# Side-chain changes in a minibinder modelled against ribonuclease HII

Target, bacterial ribonuclease HII: MVAGKLIAGVDEAGRGPLAGPVVAACVLLPPCHSICGIQDSKRLSEPMREQLFDAIRREAIAWSVGIATPREIEQLNILRASLLAMRRAIEQLPILPEGLLIDGRHAVPDCPLPQQTLIDGDALDERIAAASIVAKVVRDRLMREYDRLYPGYGFAQHKGYATPFHLRQLQRLGPSPIHRRTFEPIVSLMAQLAL

Starting binder, 85 residues: DDDDDDDDDDDEEIEKMYDRANSLFALFLNIVDAKEASGDGDDDDEEIDKLLSLLISVLSKVDDGDADVSELKQLKKALRKFAKQ

Computed backbone of the complex, before any changes:
């Protein structure tokens, strides 16, 4: 019964980091696919996420991503920027799904498709888990490239998260163009540098 | 044709620029996906990295209000050329 429905999963990566964009993904899997091991991206090793990303891209009916930048995060807030990234992913999906299954508590605004939200959905539903994998892999690739563009912060390793190394380098170098200027500790650091 | 929405479109150019940049990322990812599906992706890794760096640079310019439409159009042409290789 439910197996015939074309429901796309939606999730984002990158709400917590001090730097870089939020990336959302929208993934429409066939009801009967052969991919084994789809689960919460946070529970997967990086090599396994890459392997599953390849499998998802091969077997998905459609997939897409959307990005919200550090300046957009500053202009909106992290929740609304995450929902904007999700809206962009949905709008860029090349095949129209019958509905959306959204990770979290909030529906995506300005979206005409039927939506259902699911708290902890990436742990509970493989369609959302597939989206979590795509979003994480794409965001991690972007952060490795940002490491080349803005060396010295460690973006290739910590993906913008507030590790002790990142915080030390932030003090030494000041914020990069991709640091989220409304996030602590960047707010405090920028106030200190203005003096 | 006396559609004054041109001024509103110009005033909204920044929002359109973010949408254009997202469309270019979507195009890039689709091209990379197609090339990796063909099984010949190792020869393309250097060009993929270069194109991603350009996308990120354009995205940074959009964030700073410094990008213009011609830069995004040029990048779109580069992506389409790569897709045909």

The target site comprised a strand (Trp63 to Ile67), the loop residue Thr69 and surrounding helices. It combined nonpolar side chains (Val65, Ile67, Val138, Leu142) with charged ones, including Arg57, Glu72, Arg87, Arg88, Arg141 and Glu145. The binder faced it with helices 2 and 3.

All structures and binding effects described here were computational predictions, not measurements. Each variant was compared with the parent sequence, the best design up to that point, and all changes were in the binder.

## p.Asp33Ser, p.Ser53Pro

The variant p.Asp33Ser with p.Ser53Pro gave a loss in predicted affinity. Ser33, in helix 2, lacked the aspartate's salt bridge to target Arg57, while Pro53 gave up a hydrogen bond to target Glu145. Binder Asp49 also lost its bridge to target Arg148. Proline has no backbone amide hydrogen and may have disturbed helix 3.

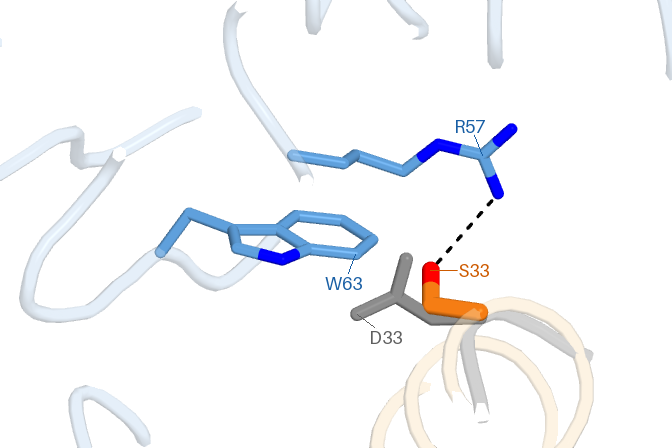
Position 33 in p.Asp33Ser, with the old side chain gray, the new one orange, and target Arg57 and Trp63 blue. These views use one predicted model apiece and draw its polar contacts as dashes; the discussion ignores those that don't recur across predictions.

## p.Tyr18Thr, p.Asp49Trp, p.Ser53His

Checked in silico, p.Tyr18Thr, p.Asp49Trp and p.Ser53His looked like a large downgrade. In helix 2, Thr18 hydrogen-bonded to target Glu72, replacing the tyrosine's packing against Thr69 and Glu72. Trp49 and His53 traded polar bonds for contact with target Glu145 and Leu149, respectively. Binder Ile56 left target Leu142 and binder Leu59 left Thr69, suggesting that helix 3 sat less snugly.

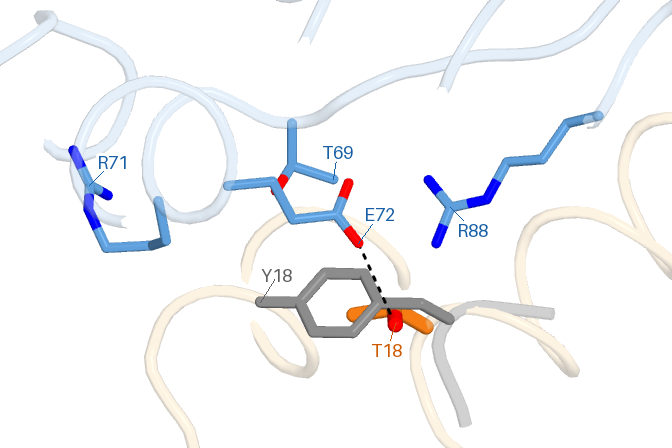
The p.Tyr18Thr change beside target Thr69, Arg71, Glu72 and Arg88.

## p.Tyr18Arg, p.Phe25Met, p.Ser53Tyr

Introduced together, p.Tyr18Arg, p.Phe25Met and p.Ser53Tyr were a major setback for predicted binding. No reliable arrangement of the complex emerged. Replacing the rings that had rested on target Thr69 and Glu72 (Tyr18) and on Ile67 and Leu142 (Phe25) with flexible chains may have loosened helix 2.

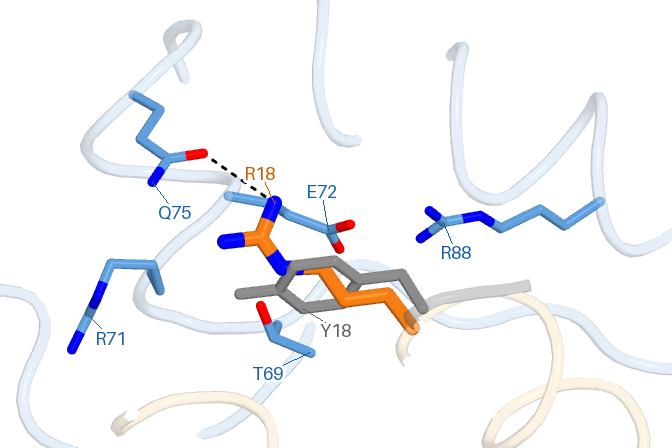
The p.Tyr18Arg change near target Thr69, Glu72 and Arg88.

## p.Asp19Glu, p.Val32Glu

The variant p.Asp19Glu with p.Val32Glu showed a gain in predicted affinity. Longer by a methylene, Glu19 kept the salt bridge to target Arg88 and also reached Arg87, although it approached the like-charged Glu91. Val32 had made no stable contact, whereas Glu32 paired with target Arg57 and Arg141. Matching these arginines with carboxylates plausibly explained the gain. Both changes entered the parent sequence.

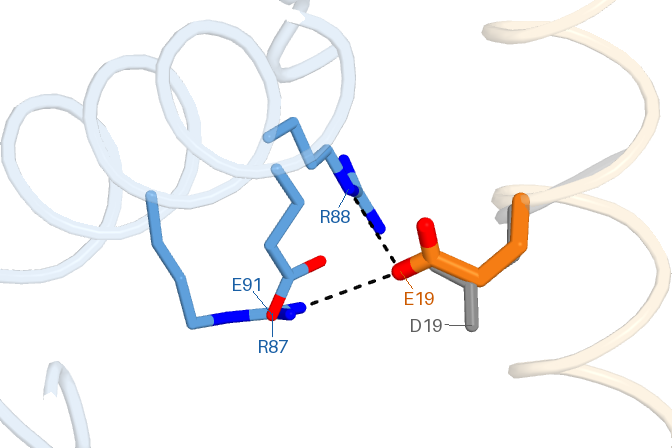
The p.Asp19Glu change with target Arg87, Arg88 and Glu91.

## p.Asn22Leu, p.Glu36Asp, p.Asp63Glu

In silico, p.Asn22Leu, p.Glu36Asp and p.Asp63Glu appeared to be a severe downgrade. The binder could not be placed with confidence. Leucine could not reproduce the hydrogen bond from Asn22 to the backbone of target Ile67, a possible cause. The other changes shortened an acid paired with target Arg57 and lengthened one bonded to target Thr69 and Arg71.

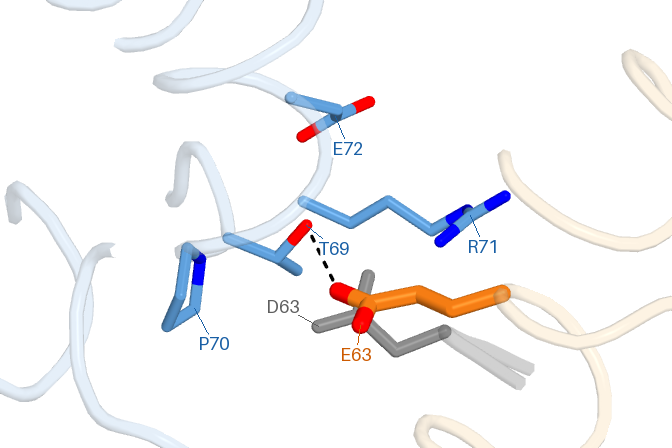
The p.Asp63Glu change against target Thr69 to Glu72.

## p.Tyr18Glu, p.Asn22Tyr, p.Glu36Met

In this binder, p.Tyr18Glu, p.Asn22Tyr and p.Glu36Met were a large setback for modelled binding. The complex was too uncertain for contacts to be read. Chemically, the changes put an acid where a ring had met target Glu72, substituted a bulky ring for the amide at target Ile67, and removed a charge partner of target Arg57.

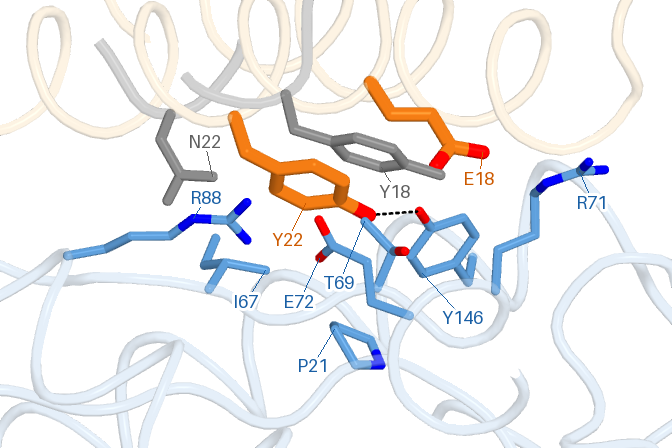
The p.Asn22Tyr and p.Tyr18Glu changes near target Ile67, Thr69, Glu72 and Arg88.

## p.Phe25Trp, p.Glu32Asp, p.Leu59Gln

The variant carrying p.Phe25Trp, p.Glu32Asp and p.Leu59Gln showed a large loss in predicted affinity. No dependable binding mode was found. The changes enlarged the ring on the target's nonpolar patch, shortened the acid facing target Arg57 and Arg141, and made polar the helix 3 residue resting on target Thr69. Their effects could not be separated.

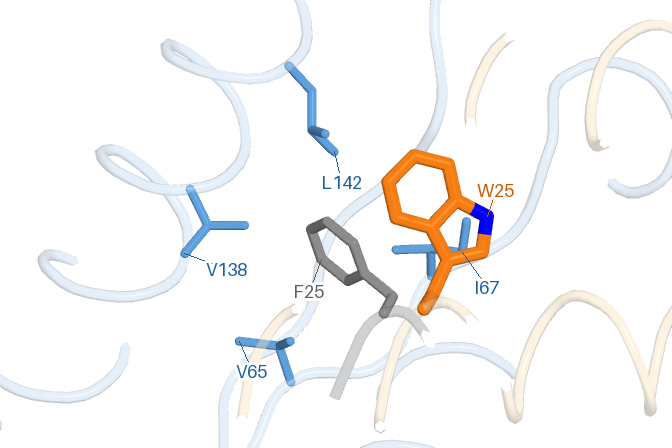
The p.Phe25Trp change among target Val65, Ile67, Val138 and Leu142.

## p.Ala26Asn, p.Asp33Ala, p.Ser53Arg

Checked computationally, p.Ala26Asn, p.Asp33Ala and p.Ser53Arg looked like an upgrade. Ala26 had only grazed target Gln92, but Asn26 lay against Ser64, Val65 and Gln92 and hydrogen-bonded to the Val65 backbone. Binder Glu15 gained a salt bridge to target Arg88 as Glu19 lost its own, and Tyr18 also reached that arginine.

Ala33 still touched target Arg57 without a salt bridge, while Arg53 lost the bond to target Glu145 and neared the like-charged Arg148. The new contacts may have outweighed these apparent costs. All three changes were carried forward.

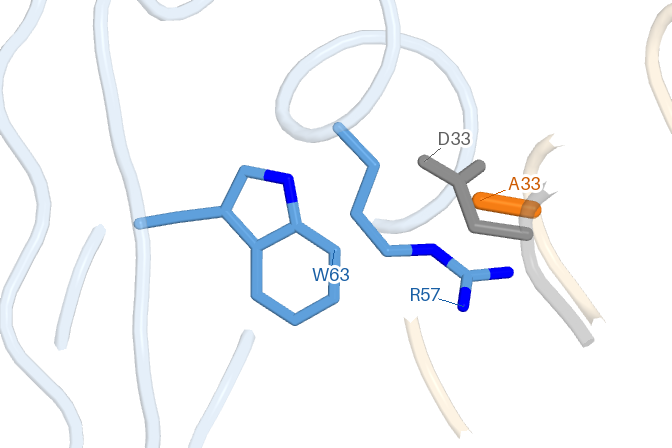
The p.Asp33Ala change next to target Arg57 and Trp63.

## p.Glu15Asp, p.Glu32Trp, p.Asp64Gln

Introduced into the new parent sequence, p.Glu15Asp, p.Glu32Trp and p.Asp64Gln were a setback for predicted binding. Asp15, in helix 2, no longer reached target Arg87 and Arg88. Trp32 leaned on target Arg141 but could not pair with its charge or that of Arg57. Gln64 remained peripheral. The lost salt bridges offered a likely explanation, even though binder Glu19 recovered Arg88.

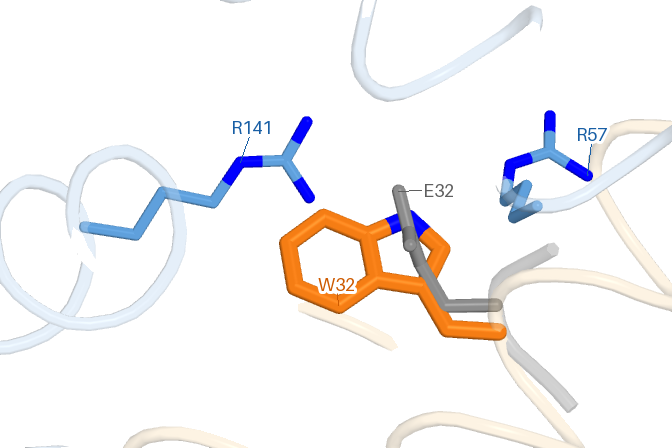
The p.Glu32Trp change facing target Arg57 and Arg141.

## p.Ser23Glu, p.Asn30His

The variant p.Ser23Glu with p.Asn30His was at about parity in predicted affinity. Position 23 still only brushed target Gln92. His30 kept contact with target Trp63 and added a hydrogen bond to its backbone, perhaps offset by losses elsewhere, including the bond from binder Asn22 to target Val65. The parent sequence was retained.

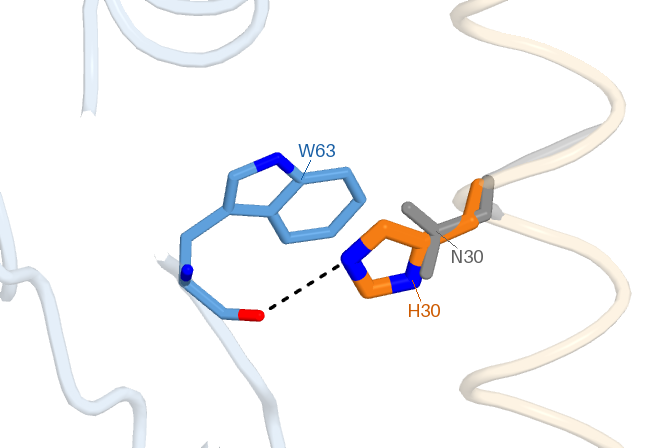
The p.Asn30His change alongside target Trp63.

## p.Glu19Lys, p.Asp49Asn, p.Leu52Val

Assessed in silico, p.Glu19Lys, p.Asp49Asn and p.Leu52Val looked like a downgrade. Lys19 forfeited the salt bridge to target Arg87 and formed none with Glu91. In helix 3, Asn49 removed a like charge near target Glu145, on which the smaller Val52 still rested. Reversing the charge beside an arginine probably cost more than that relief provided.

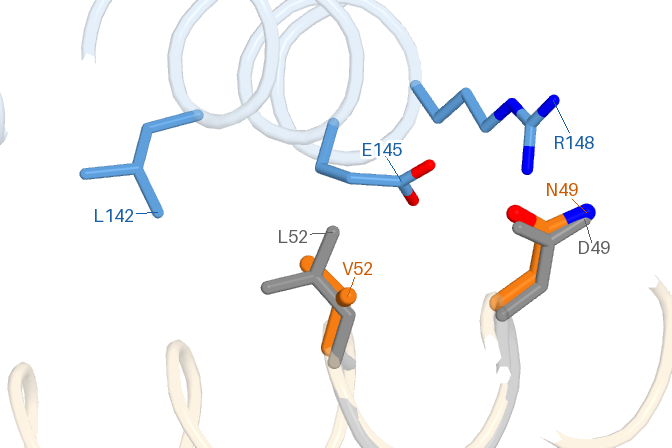
The p.Leu52Val and p.Asp49Asn changes near target Leu142, Glu145 and Arg148.

## p.Glu15Val, p.Leu52Ile

Together, p.Glu15Val and p.Leu52Ile were detrimental to predicted binding. Short and uncharged, Val15 lost the salt bridges to target Arg87 and Arg88, and binder Tyr18 also parted from Arg88. Ile52 preserved contact with target Glu145, so the contacts pointed toward position 15, although neither change was tested alone.

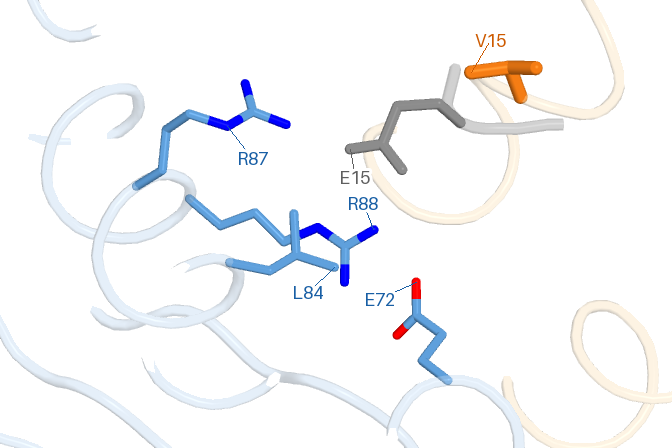
The p.Glu15Val change near target Glu72, Leu84, Arg87 and Arg88.

## p.Glu32Trp, p.Arg53Gln

The variant p.Glu32Trp with p.Arg53Gln produced a large drop in predicted affinity. Trp32 exchanged the salt bridges for packing against target Arg141 and Leu142, and Gln53 settled on target Leu149. The binder shifted, separating its Glu15 from target Arg88 and its Tyr18 from Thr69. Glu32 may therefore have helped to hold helix 2 in register.

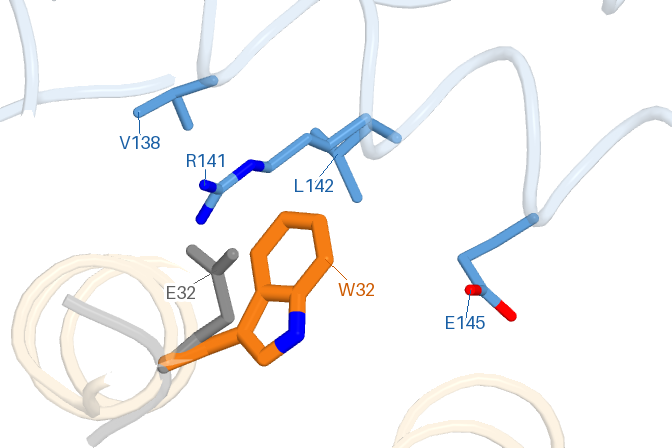
The p.Glu32Trp change, with the old binder laid onto the new pose, by target Val138, Arg141, Leu142 and Glu145.

## p.Phe25Tyr, p.Glu32Asp, p.Asp63Glu

When modelled, p.Phe25Tyr, p.Glu32Asp and p.Asp63Glu looked like a downgrade. Tyr25 added target Val65 and Val138 to the ring's contacts, Asp32 kept the salt bridges, and Glu63 remained bonded to target Thr69 and Arg71. The contacts did not explain the result, though a hydroxyl on a nonpolar patch could have been costly.

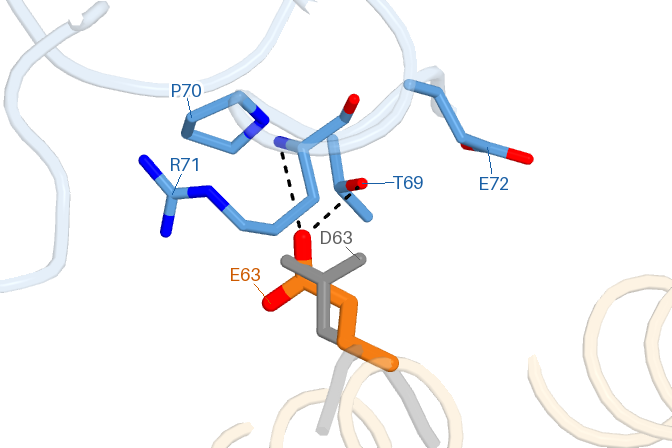
The p.Asp63Glu change beside target Thr69, Pro70, Arg71 and Glu72.

## p.Tyr18Pro, p.Ile56Met

Introduced as a pair, p.Tyr18Pro and p.Ile56Met were a major setback for computed binding. Pro18 lost the tyrosine's contacts with target Thr69, Glu72 and Arg88, whereas Met56 stayed against target Leu142, Glu145 and Tyr146. The binder moved, and its Glu15 disengaged from target Arg88. Removing the ring while placing proline within helix 2 was the likelier cause.

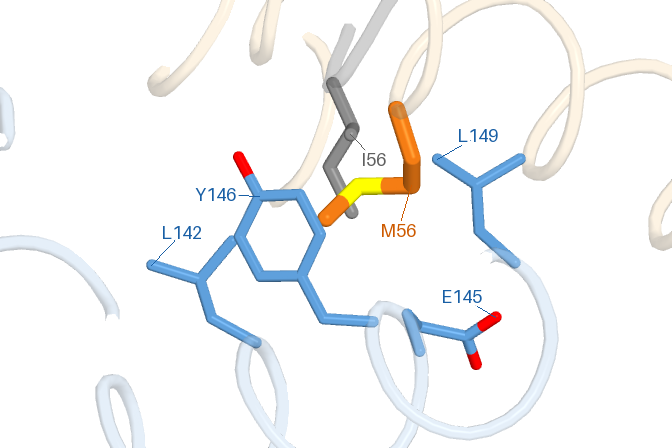
The p.Ile56Met change among target Leu142, Glu145, Tyr146 and Leu149.

## p.Asn22Gln, p.Arg53His

The variant p.Asn22Gln with p.Arg53His left predicted affinity about level. Gln22 kept the hydrogen bond to the target Ile67 backbone but not to Val65, and extended to Arg88 and Gln92. His53 replaced the like-charge approach to target Arg148 with a bond to Glu145, while binder Tyr18 left target Thr69. Gains and losses apparently balanced, and neither change was adopted.

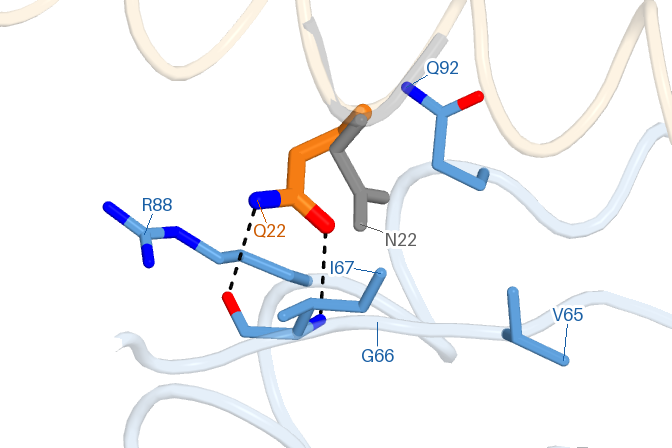
The p.Asn22Gln change with target Val65 to Ile67, Arg88 and Gln92.

## p.Tyr18Lys, p.Phe25Trp, p.Asp49Lys

Checked in silico, p.Tyr18Lys, p.Phe25Trp and p.Asp49Lys looked like a downgrade. Lys18 formed a salt bridge with target Glu72 but abandoned Thr69 and Arg88. Trp25 stayed on target Ile67 and Leu142, and Lys49 found no stable partner. The new charge pair seemingly did not make up for the tyrosine's broader packing.

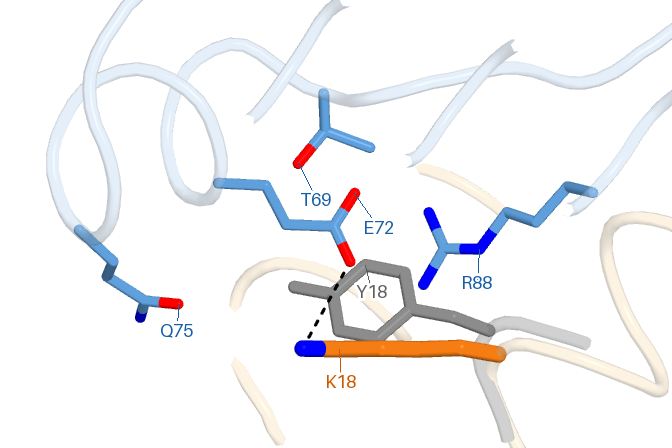
The p.Tyr18Lys change near target Thr69, Glu72, Gln75 and Arg88.

## p.Glu15Asp, p.Ser23Gly, p.Leu52Ile

In combination, p.Glu15Asp, p.Ser23Gly and p.Leu52Ile were a setback for predicted binding. Asp15 again failed to reach target Arg87 and Arg88, although binder Glu19 picked up the latter. Gly23 remained marginal to target Gln92, and Ile52 stayed on target Glu145. The shorter acid, perhaps with glycine weakening helix 2, could account for the loss.

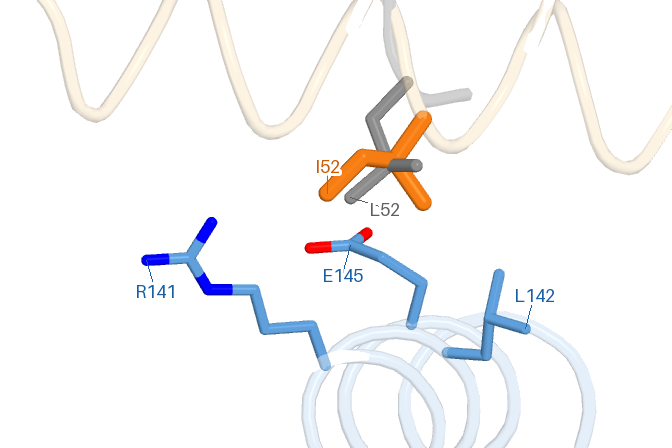
The p.Leu52Ile change by target Arg141, Leu142 and Glu145.

## Final design and interface preferences

The best design carried p.Asp19Glu, p.Ala26Asn, p.Val32Glu, p.Asp33Ala and p.Ser53Arg. It was predicted to bind better than the starting sequence, through a confidently modelled interface.

Final binder: DDDDDDDDDDDEEIEKMYERANSLFNLFLNIEAAKEASGDGDDDDEEIDKLLRLLISVLSKVDDGDADVSELKQLKKALRKFAKQ

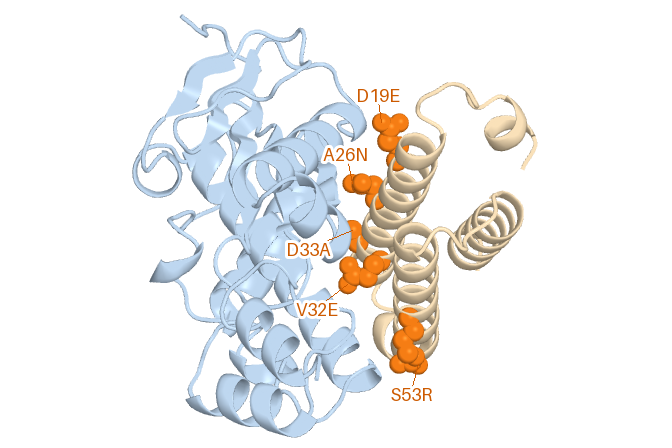
The whole final complex, with the target pale blue, the binder pale orange, and side chains differing from the start as orange spheres.

Because changes were always combined, preferences at single positions remained inferences. Along binder helix 2, the predictions favored glutamates at 15 and 19 for target Arg87 and Arg88, and at 32 for Arg57 and Arg141. They favored amides at 22 and 26, bonded to the backbone of the target strand, with glutamine tolerated at 22. Tyr18 covered target Thr69, Glu72 and Arg88, while Phe25 and Leu29 occupied the nonpolar patch.

In helix 3, the favored design kept aliphatic side chains at 52 and 56 against the target's Leu142 to Tyr146 stretch, Leu59 against target Thr69, and Asp63 bonded to target Thr69 and Arg71. Binder positions 23, 30, 33 and 53 admitted some variation.

The predictions disfavored variants that shortened, neutralized or reversed the glutamates at 15, 19 and 32, replaced Tyr18 or Phe25, removed the amide at 22, or put proline into either interface helix.